# Shaping a nanobody around an arginine on an AsnC/Lrp domain

An arginine on a helix marks this site, with a lysine nearby and two glutamates in neighbouring loops. The target is an AsnC/Lrp ligand-binding domain protein from a Candidatus Bathyarchaeota archaeon, and the binder is a 119-residue nanobody. All structures and binding effects described here were computed, and none was measured in a laboratory.

Target sequence: MIAAYILVRISATKPGEVVEKLRRIEGVKQAHVTFGPTDCIAFIEGLDLDALGVSILAIRSVEGVERTDTRLAFA

Starting nanobody: QVQLAETGGGLVQPGGARTLSCAASESSFSILAMGWYRQAPGKPRELVAEITSGGTTNYGDSLKGRFTISRDNAANTVNLQMNNLAPEDTALYYCNALILRDGRVSDYWGQGTQVTVSS

Predicted complex (target, then binder):
Amino acid sequence: MIAAYILVRISATKPGEVVEKLRRIEGVKQAHVTFGPTDCIAFIEGLDLDALGVSILAIRSVEGVERTDTRLAFA
Amino acid sequence: QVQLAETGGGLVQPGGARTLSCAASESSFSILAMGWYRQAPGKPRELVAEITSGGTTNYGDSLKGRFTISRDNAANTVNLQMNNLAPEDTALYYCNALILRDGRVSDYWGQGTQVTVSS
Repeated sequence: MIAAYILVRISATKPGEVVEKLRRIEGVKQAHVTFGPTDCIAFIEGLDLDALGVSILAIRSVEGVERTDTRLAFA
Repeated sequence: QVQLAETGGGLVQPGGARTLSCAASESSFSILAMGWYRQAPGKPRELVAEITSGGTTNYGDSLKGRFTISRDNAANTVNLQMNNLAPEDTALYYCNALILRDGRVSDYWGQGTQVTVSS
């Protein structure tokens, strides 16, 4: 089991709607709109890097997601 | 285009049971999640249940134990089994699917099917 935080820039005028879709993607455990330069932070988990990659690709494909930055979590 | 066909609505007596089904009409896409929302008159739409492509389920807070969602991946279909129905469950039930199509993920809604629990 490995985890990552995904910093998401959202280009949509209603970021809450984008975030609601993110929460429905397999592997996404939490996602919230955030104040500041990052529009949303998602916490994701997967069995391995391939599983995380699949989740990240789906996140990047959501309409309104402009950019993602991945922060792999270490103990 | 993507169409979601809802079936199983209707009139039911208190304490009764009902199964709703939703099928996606096209196969040129990947379904990442499917589920059910409901809206009673004068109230906001709320999550009832959803299931991801990986089989993870999520239920509305007040609905645990009475409702069960399942997915038939081969038929692109989800079923909502509703047990011990009460008048408070009267609502228009909408299917929703989160779909990857042409490199884009968006959600799609059915037209809704009415469930009415009469005393």

Numbering is sequential along each chain, not an antibody scheme. The site comprises the target's helical K21, R24, A58 and S61 and its loop residues I25, E26, V62 and E63. All mutations were in the nanobody, and each mutant was made from and compared with the template, the best design up to that point.

## 1. L32F + G55R

In CDR1, L32 grazed the target's R24 and A58, while G55 in CDR2 brushed its E26. Computed binding went down, and the starting design remained the template. The mutant had no reliable pose, so crowding by either larger side chain is only a guess.

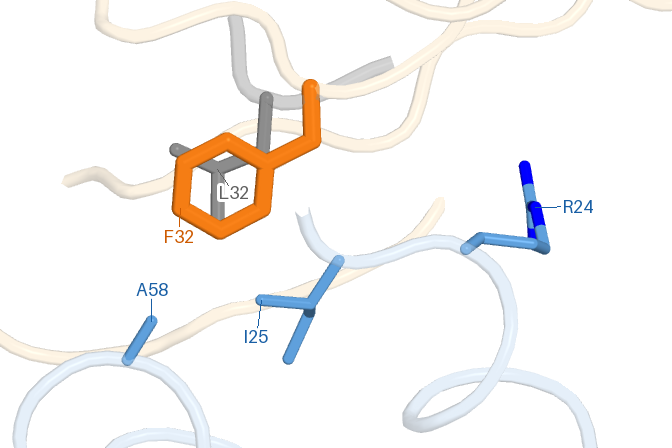
L32F beside target R24, I25 and A58, with the old side chain gray, the new one orange and target residues blue. Here and below, any dashes link polar atoms that lie close in one sampled model; the text follows the consensus of the predictions, so the two can differ.

## 2. R104P + S106R

In CDR3, R104 lay against the target's E63 and formed a salt bridge with it, whereas S106 hardly reached it. The pair was predicted to impair binding, and no dependable pose emerged. Proline removed a charge and may have distorted the adjacent V105, whose backbone hydrogen-bonded to the target.

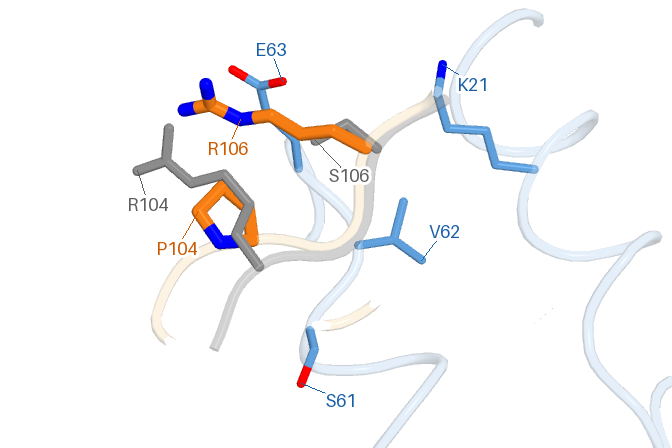
R104P + S106R near target S61, V62 and E63.

## 3. G54F + T56R

Both CDR2 residues faced the target's E26: G54 touched it lightly and T56 hydrogen-bonded to it. The modelled interface deteriorated sharply, leaving the pose uncertain. Arginine could in principle pair with glutamate, but the loop may not have accommodated two bulky replacements.

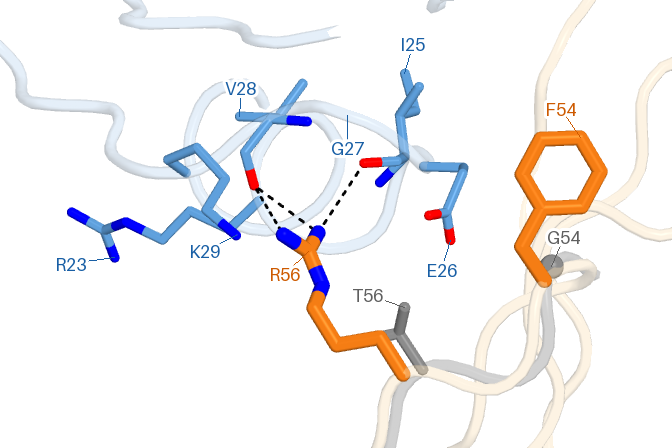
G54F + T56R near target I25, E26 and G27.

## 4. E50Y + V105H

E50 in CDR2 formed a salt bridge with the target's R24. V105 rested on target S61 and V62 and made backbone-to-backbone hydrogen bonds with S61 and E63. Computed binding fell steeply, with no trustworthy pose. Losing the charge pair, misfitting histidine into valine's space, or both could have been responsible.

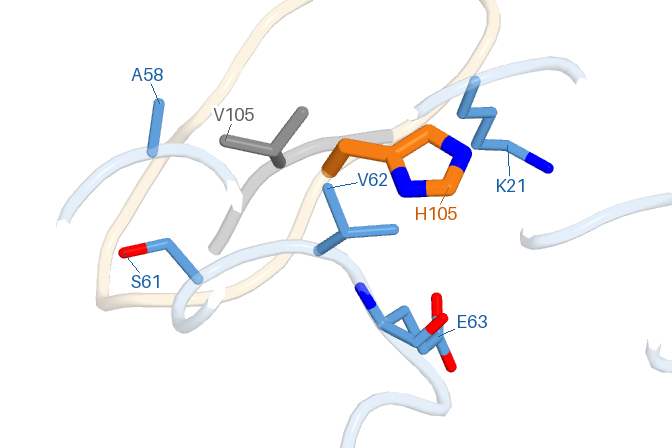
V105H, overlaid on the template's pose, near target S61, V62 and E63.

## 5. D107T

D107 in CDR3 sat against the target's K21 in a salt bridge. Predicted binding was essentially unchanged, and the template was kept. Threonine preserved the contact without the charge, suggesting that this salt bridge contributed little, as is common for ion pairs exposed to water.

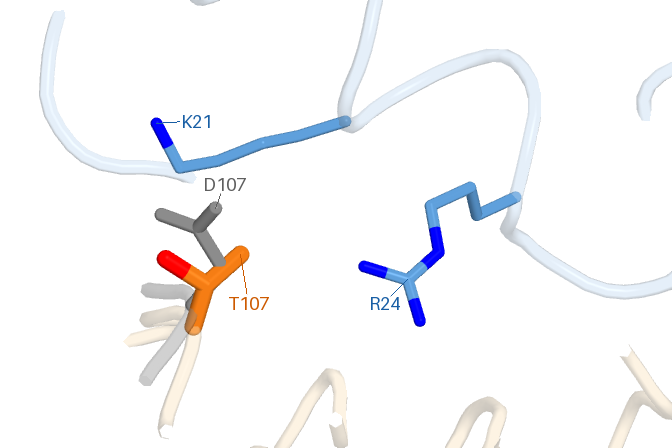
D107T beside target K21 and R24.

## 6. G54N + V105Q

G54 skimmed the target's E26, and V105 lay along its S61–E63 stretch. These mutations were predicted to impair binding severely, and the nanobody could not be placed with confidence. Valine favors an extended backbone, which glutamine may have supported less well, though losing the flexible glycine could also explain the result.

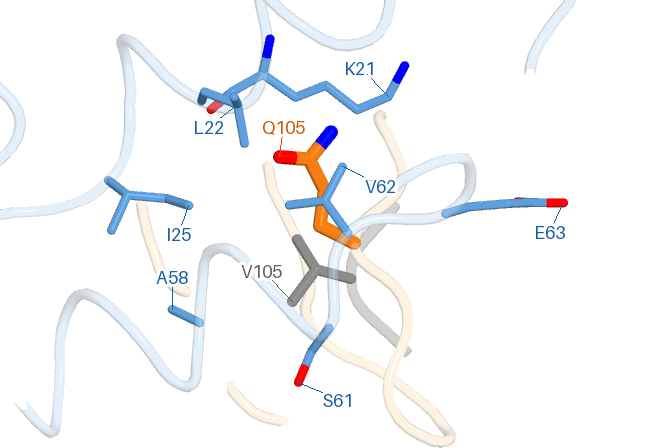
V105Q, overlaid on the template's pose, near target S61, V62 and E63.

## 7. R101I + S106R

R101 in CDR3 had no lasting target contact, and S106 only brushed the target's E63. Computed binding held about level, so neither mutation was retained. R106 now lay against E63 in a salt bridge, while I101 made no steady contact. With R104 already serving E63, a second arginine may have added little.

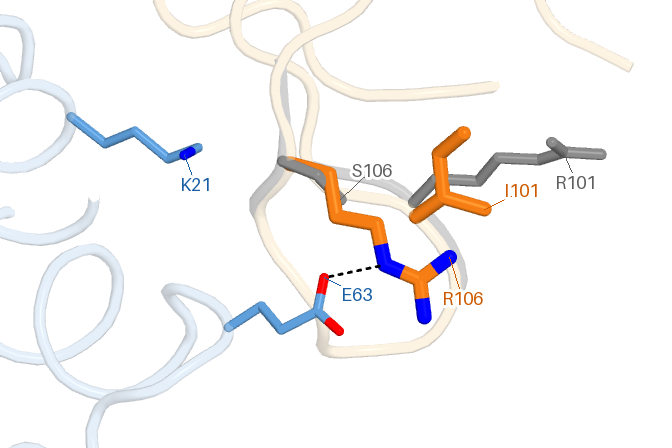
R101I + S106R with target K21 and E63.

## 8. G54P + G55D

These two CDR2 glycines sat at the fringe of the target's E26. The modelled interface deteriorated greatly, and no convincing pose was found. Proline restricts the backbone and aspartate could repel E26. Every mutant replacing either glycine had fared worse, although none had changed one alone.

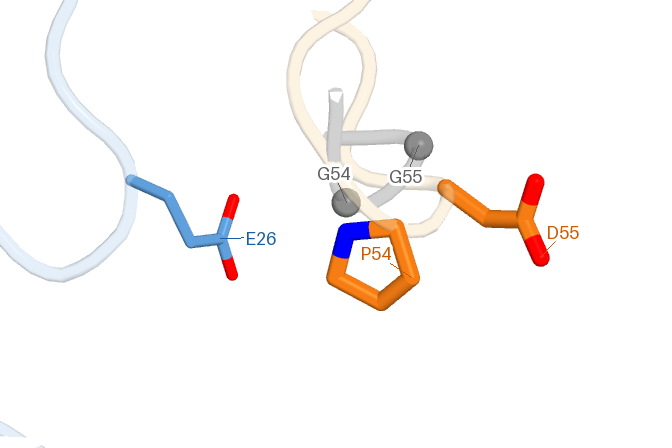
G54P + G55D beside target E26.

## 9. N58T

N58 in CDR2 made no consistent contact with the target. The mutation left computed binding much as it was and was not adopted. Threonine also stayed clear, as expected for a position outside the interface.

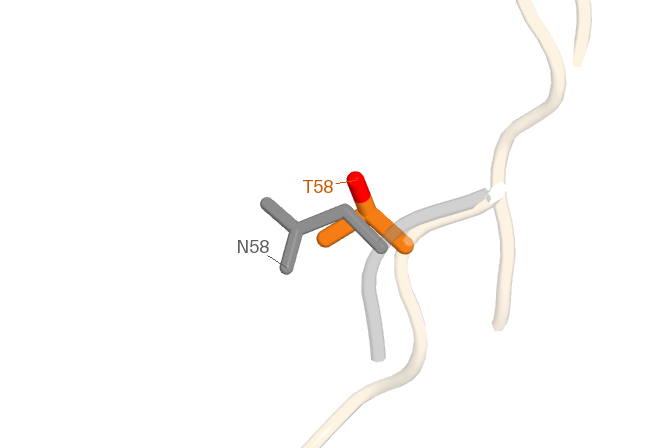
N58T, with no target residue close enough to show.

## 10. T52N + S106R

T52 in CDR2 hydrogen-bonded to the target's E26, and S106 just reached its E63. Computed binding went up, and this mutant became the template. N52 settled against E26, the nanobody's S53 gained a hydrogen bond to that glutamate, and R106 formed a salt bridge with E63. Since S106R had brought no gain in mutants 2 and 7, the rearrangement around E26 probably mattered, but T52N was never tested alone.

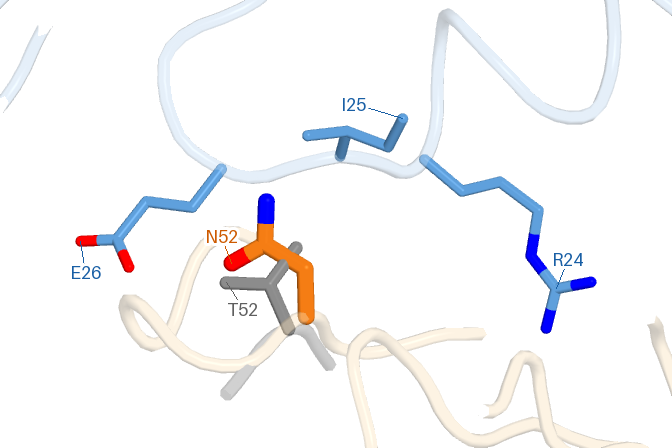
T52N beside target R24, I25 and E26.

## 11. R104I + D107E

In the new template, R104 made only glancing contact with the target's S61 and E63, and D107 leaned on K21. The pair was predicted to improve binding and was carried forward. I104 packed against E63, while E107 kept the K21 contact and formed a salt bridge with R24. Glutamate's extra carbon probably supplied the reach, and R106 may have made the charge at 104 dispensable. Their separate contributions remained unknown.

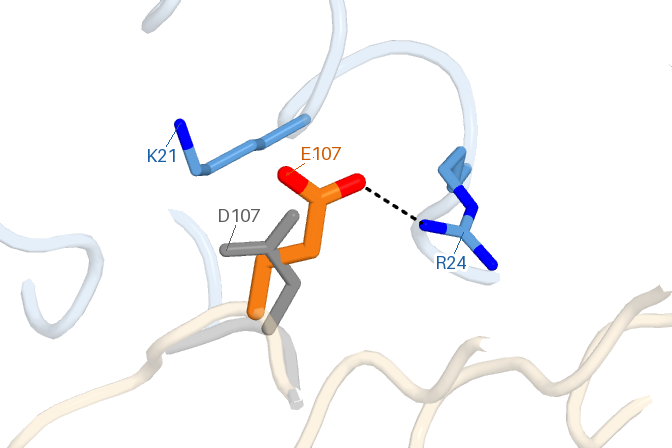
D107E beside target K21 and R24.

## 12. S28G + S30T

Neither CDR1 serine touched the target steadily. Computed binding dropped substantially. The replacements made no steady contact either, yet the nanobody took a different pose. The contacts did not explain the loss; a change in loop shape is one possibility.

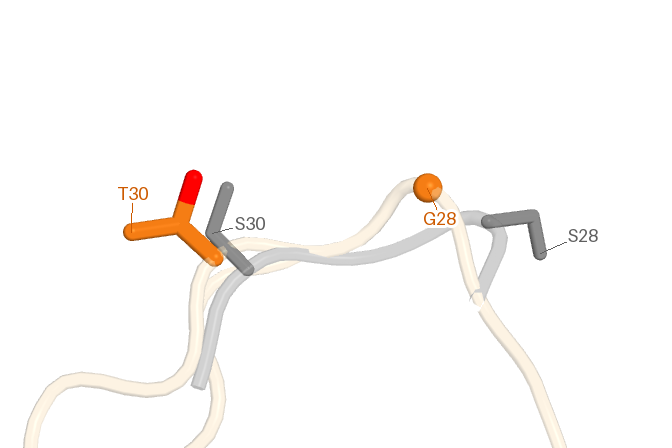
S28G + S30T, with the template overlaid on the mutant and no target residue close enough to show.

## 13. F29I + S30T

F29, like S30, was a CDR1 residue without a persistent target contact. The modelled interface deteriorated markedly. Again the pose changed while both positions stayed off the target, so any effect was presumably indirect. S30T was common to this mutant and the previous one, but was never isolated.

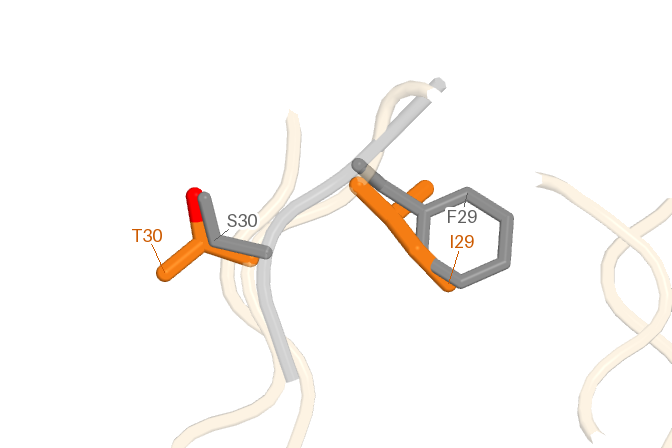
F29I + S30T, with the template overlaid on the mutant and no target residue close enough to show.

## 14. L100K

L100 in CDR3 only grazed the target's S61. The modelled interface improved, and K100 joined the template. Lysine lay against S61 and hydrogen-bonded to it. This single mutation earned the credit, probably because a long side chain with a donor at its tip suited a serine better than leucine did.

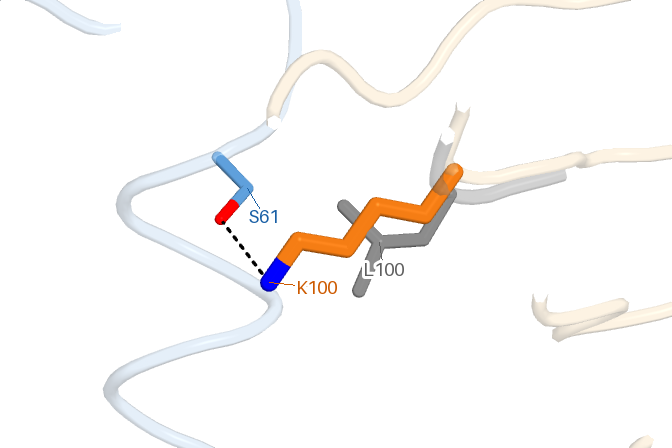
L100K beside target S61.

## 15. E50L + I104P

E50 held its salt bridge to the target's R24, and I104 rested on E63. A large loss of binding was predicted, with no reliable pose. The result echoed mutants 4 and 2: leucine could not offset the arginine's charge, and proline may have bent the backbone beside V105. Either could have sufficed.

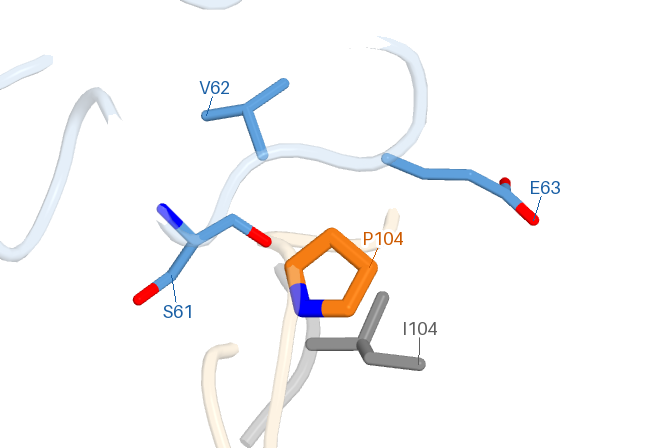
I104P, overlaid on the template's pose, near target S61, V62 and E63.

## 16. A33D

The small A33 in CDR1 packed against the target's R24. Computed binding plunged, and the pose became uncertain. An acid beside an arginine looks attractive, but E50 and E107 already paired with R24. Aspartate probably crowded a tight spot or buried a surplus charge.

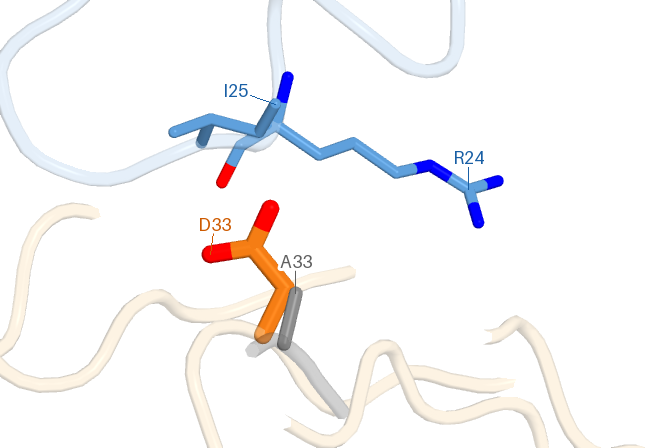
A33D beside target R24 and I25.

## 17. L98R + E107P

L98 in CDR3 lay across the target's K21 and R24, and E107 formed a salt bridge with R24. The mutations were predicted to impair binding heavily, and no credible pose resulted. Arginine would put positive charge against two basic residues, while proline would remove an acid and constrain the loop.

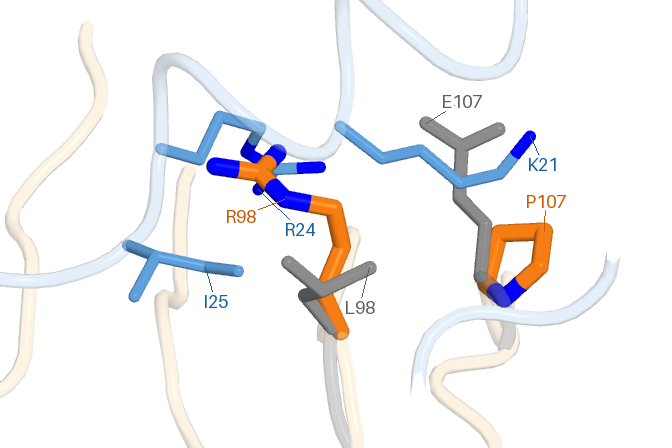
L98R + E107P, overlaid on the template's pose, near target K21 and R24.

## 18. N52T + R106E

N52 was by now both touching and hydrogen-bonding to the target's E26, and R106 lay against E63 in a salt bridge. Computed binding went far down. T52 kept a hydrogen bond but not the packing, E106 sat close to the like-charged E63, and I104 lost its contact there. Repulsion was a likely cause, although the reversion at 52 may have contributed.

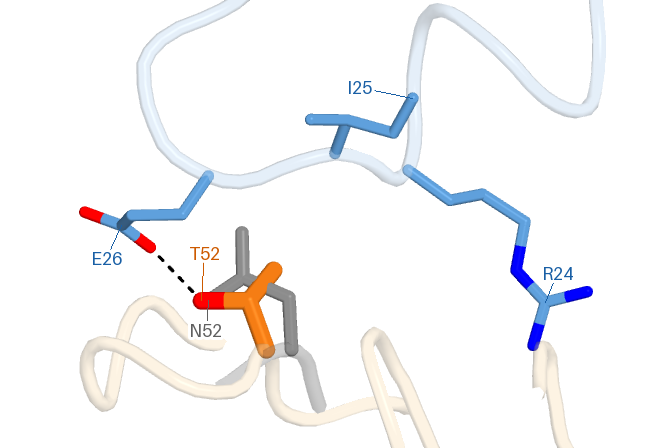
N52T beside target R24, I25 and E26.

## 19. N96R + G103R

In CDR3, N96 hydrogen-bonded to the target's R24, and G103 lightly touched S61. The modelled interface deteriorated severely, with no dependable pose. R96 would replace a hydrogen-bond acceptor with a bulky positive group beside R24, and R103 might have strained the loop.

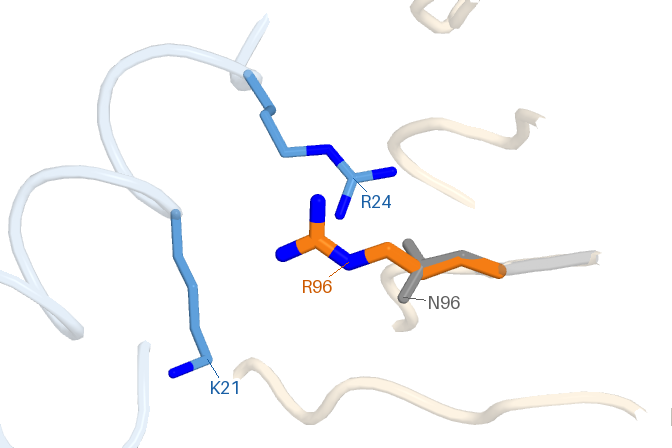
N96R, overlaid on the template's pose, near target K21 and R24.

## What the target wants

The best design was mutant 14, carrying T52N + L100K + R104I + S106R + D107E. Its predicted binding was far better than that of the starting nanobody, and its interface was modelled with confidence.

Final nanobody: QVQLAETGGGLVQPGGARTLSCAASESSFSILAMGWYRQAPGKPRELVAEINSGGTTNYGDSLKGRFTISRDNAANTVNLQMNNLAPEDTALYYCNALIKRDGIVREYWGQGTQVTVSS

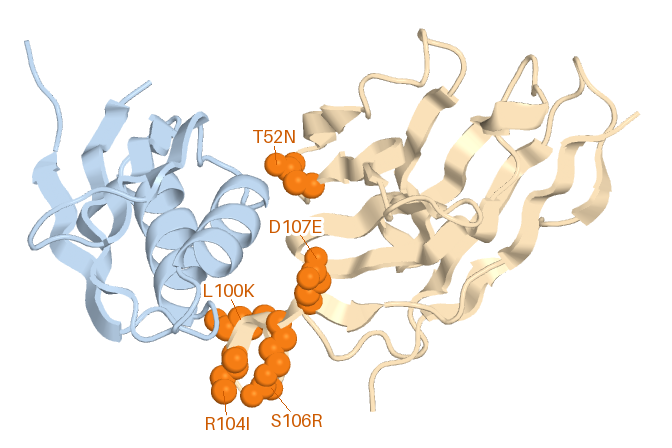
The final complex, with the target pale blue, the nanobody pale orange and side chains that differ from the start as orange spheres.

The predictions favor surrounding the target's R24 with complementary side chains: glutamates at nanobody positions 50 and 107, an acceptor such as asparagine at 96, a small alanine at 33, and a hydrophobic leucine at 98 that also covers target K21. A salt bridge to K21 appeared dispensable.

Along the target's S61–E63 stretch, they favor valine at nanobody position 105 for packing and backbone pairing, lysine at 100 for S61, and arginine at 106 with isoleucine at 104 for E63. The target's E26 was best served by polar residues, including N52, in a CDR2 that kept G54 and G55.

The predictions argue against an acid at 33 or 106, positive charge at 96 or 98, proline at 104 or 107, and casual changes to CDR1, even away from the target. Apart from A33D and L100K, these preferences rest largely on paired mutations and modelled contacts, so they are less certain for any one position.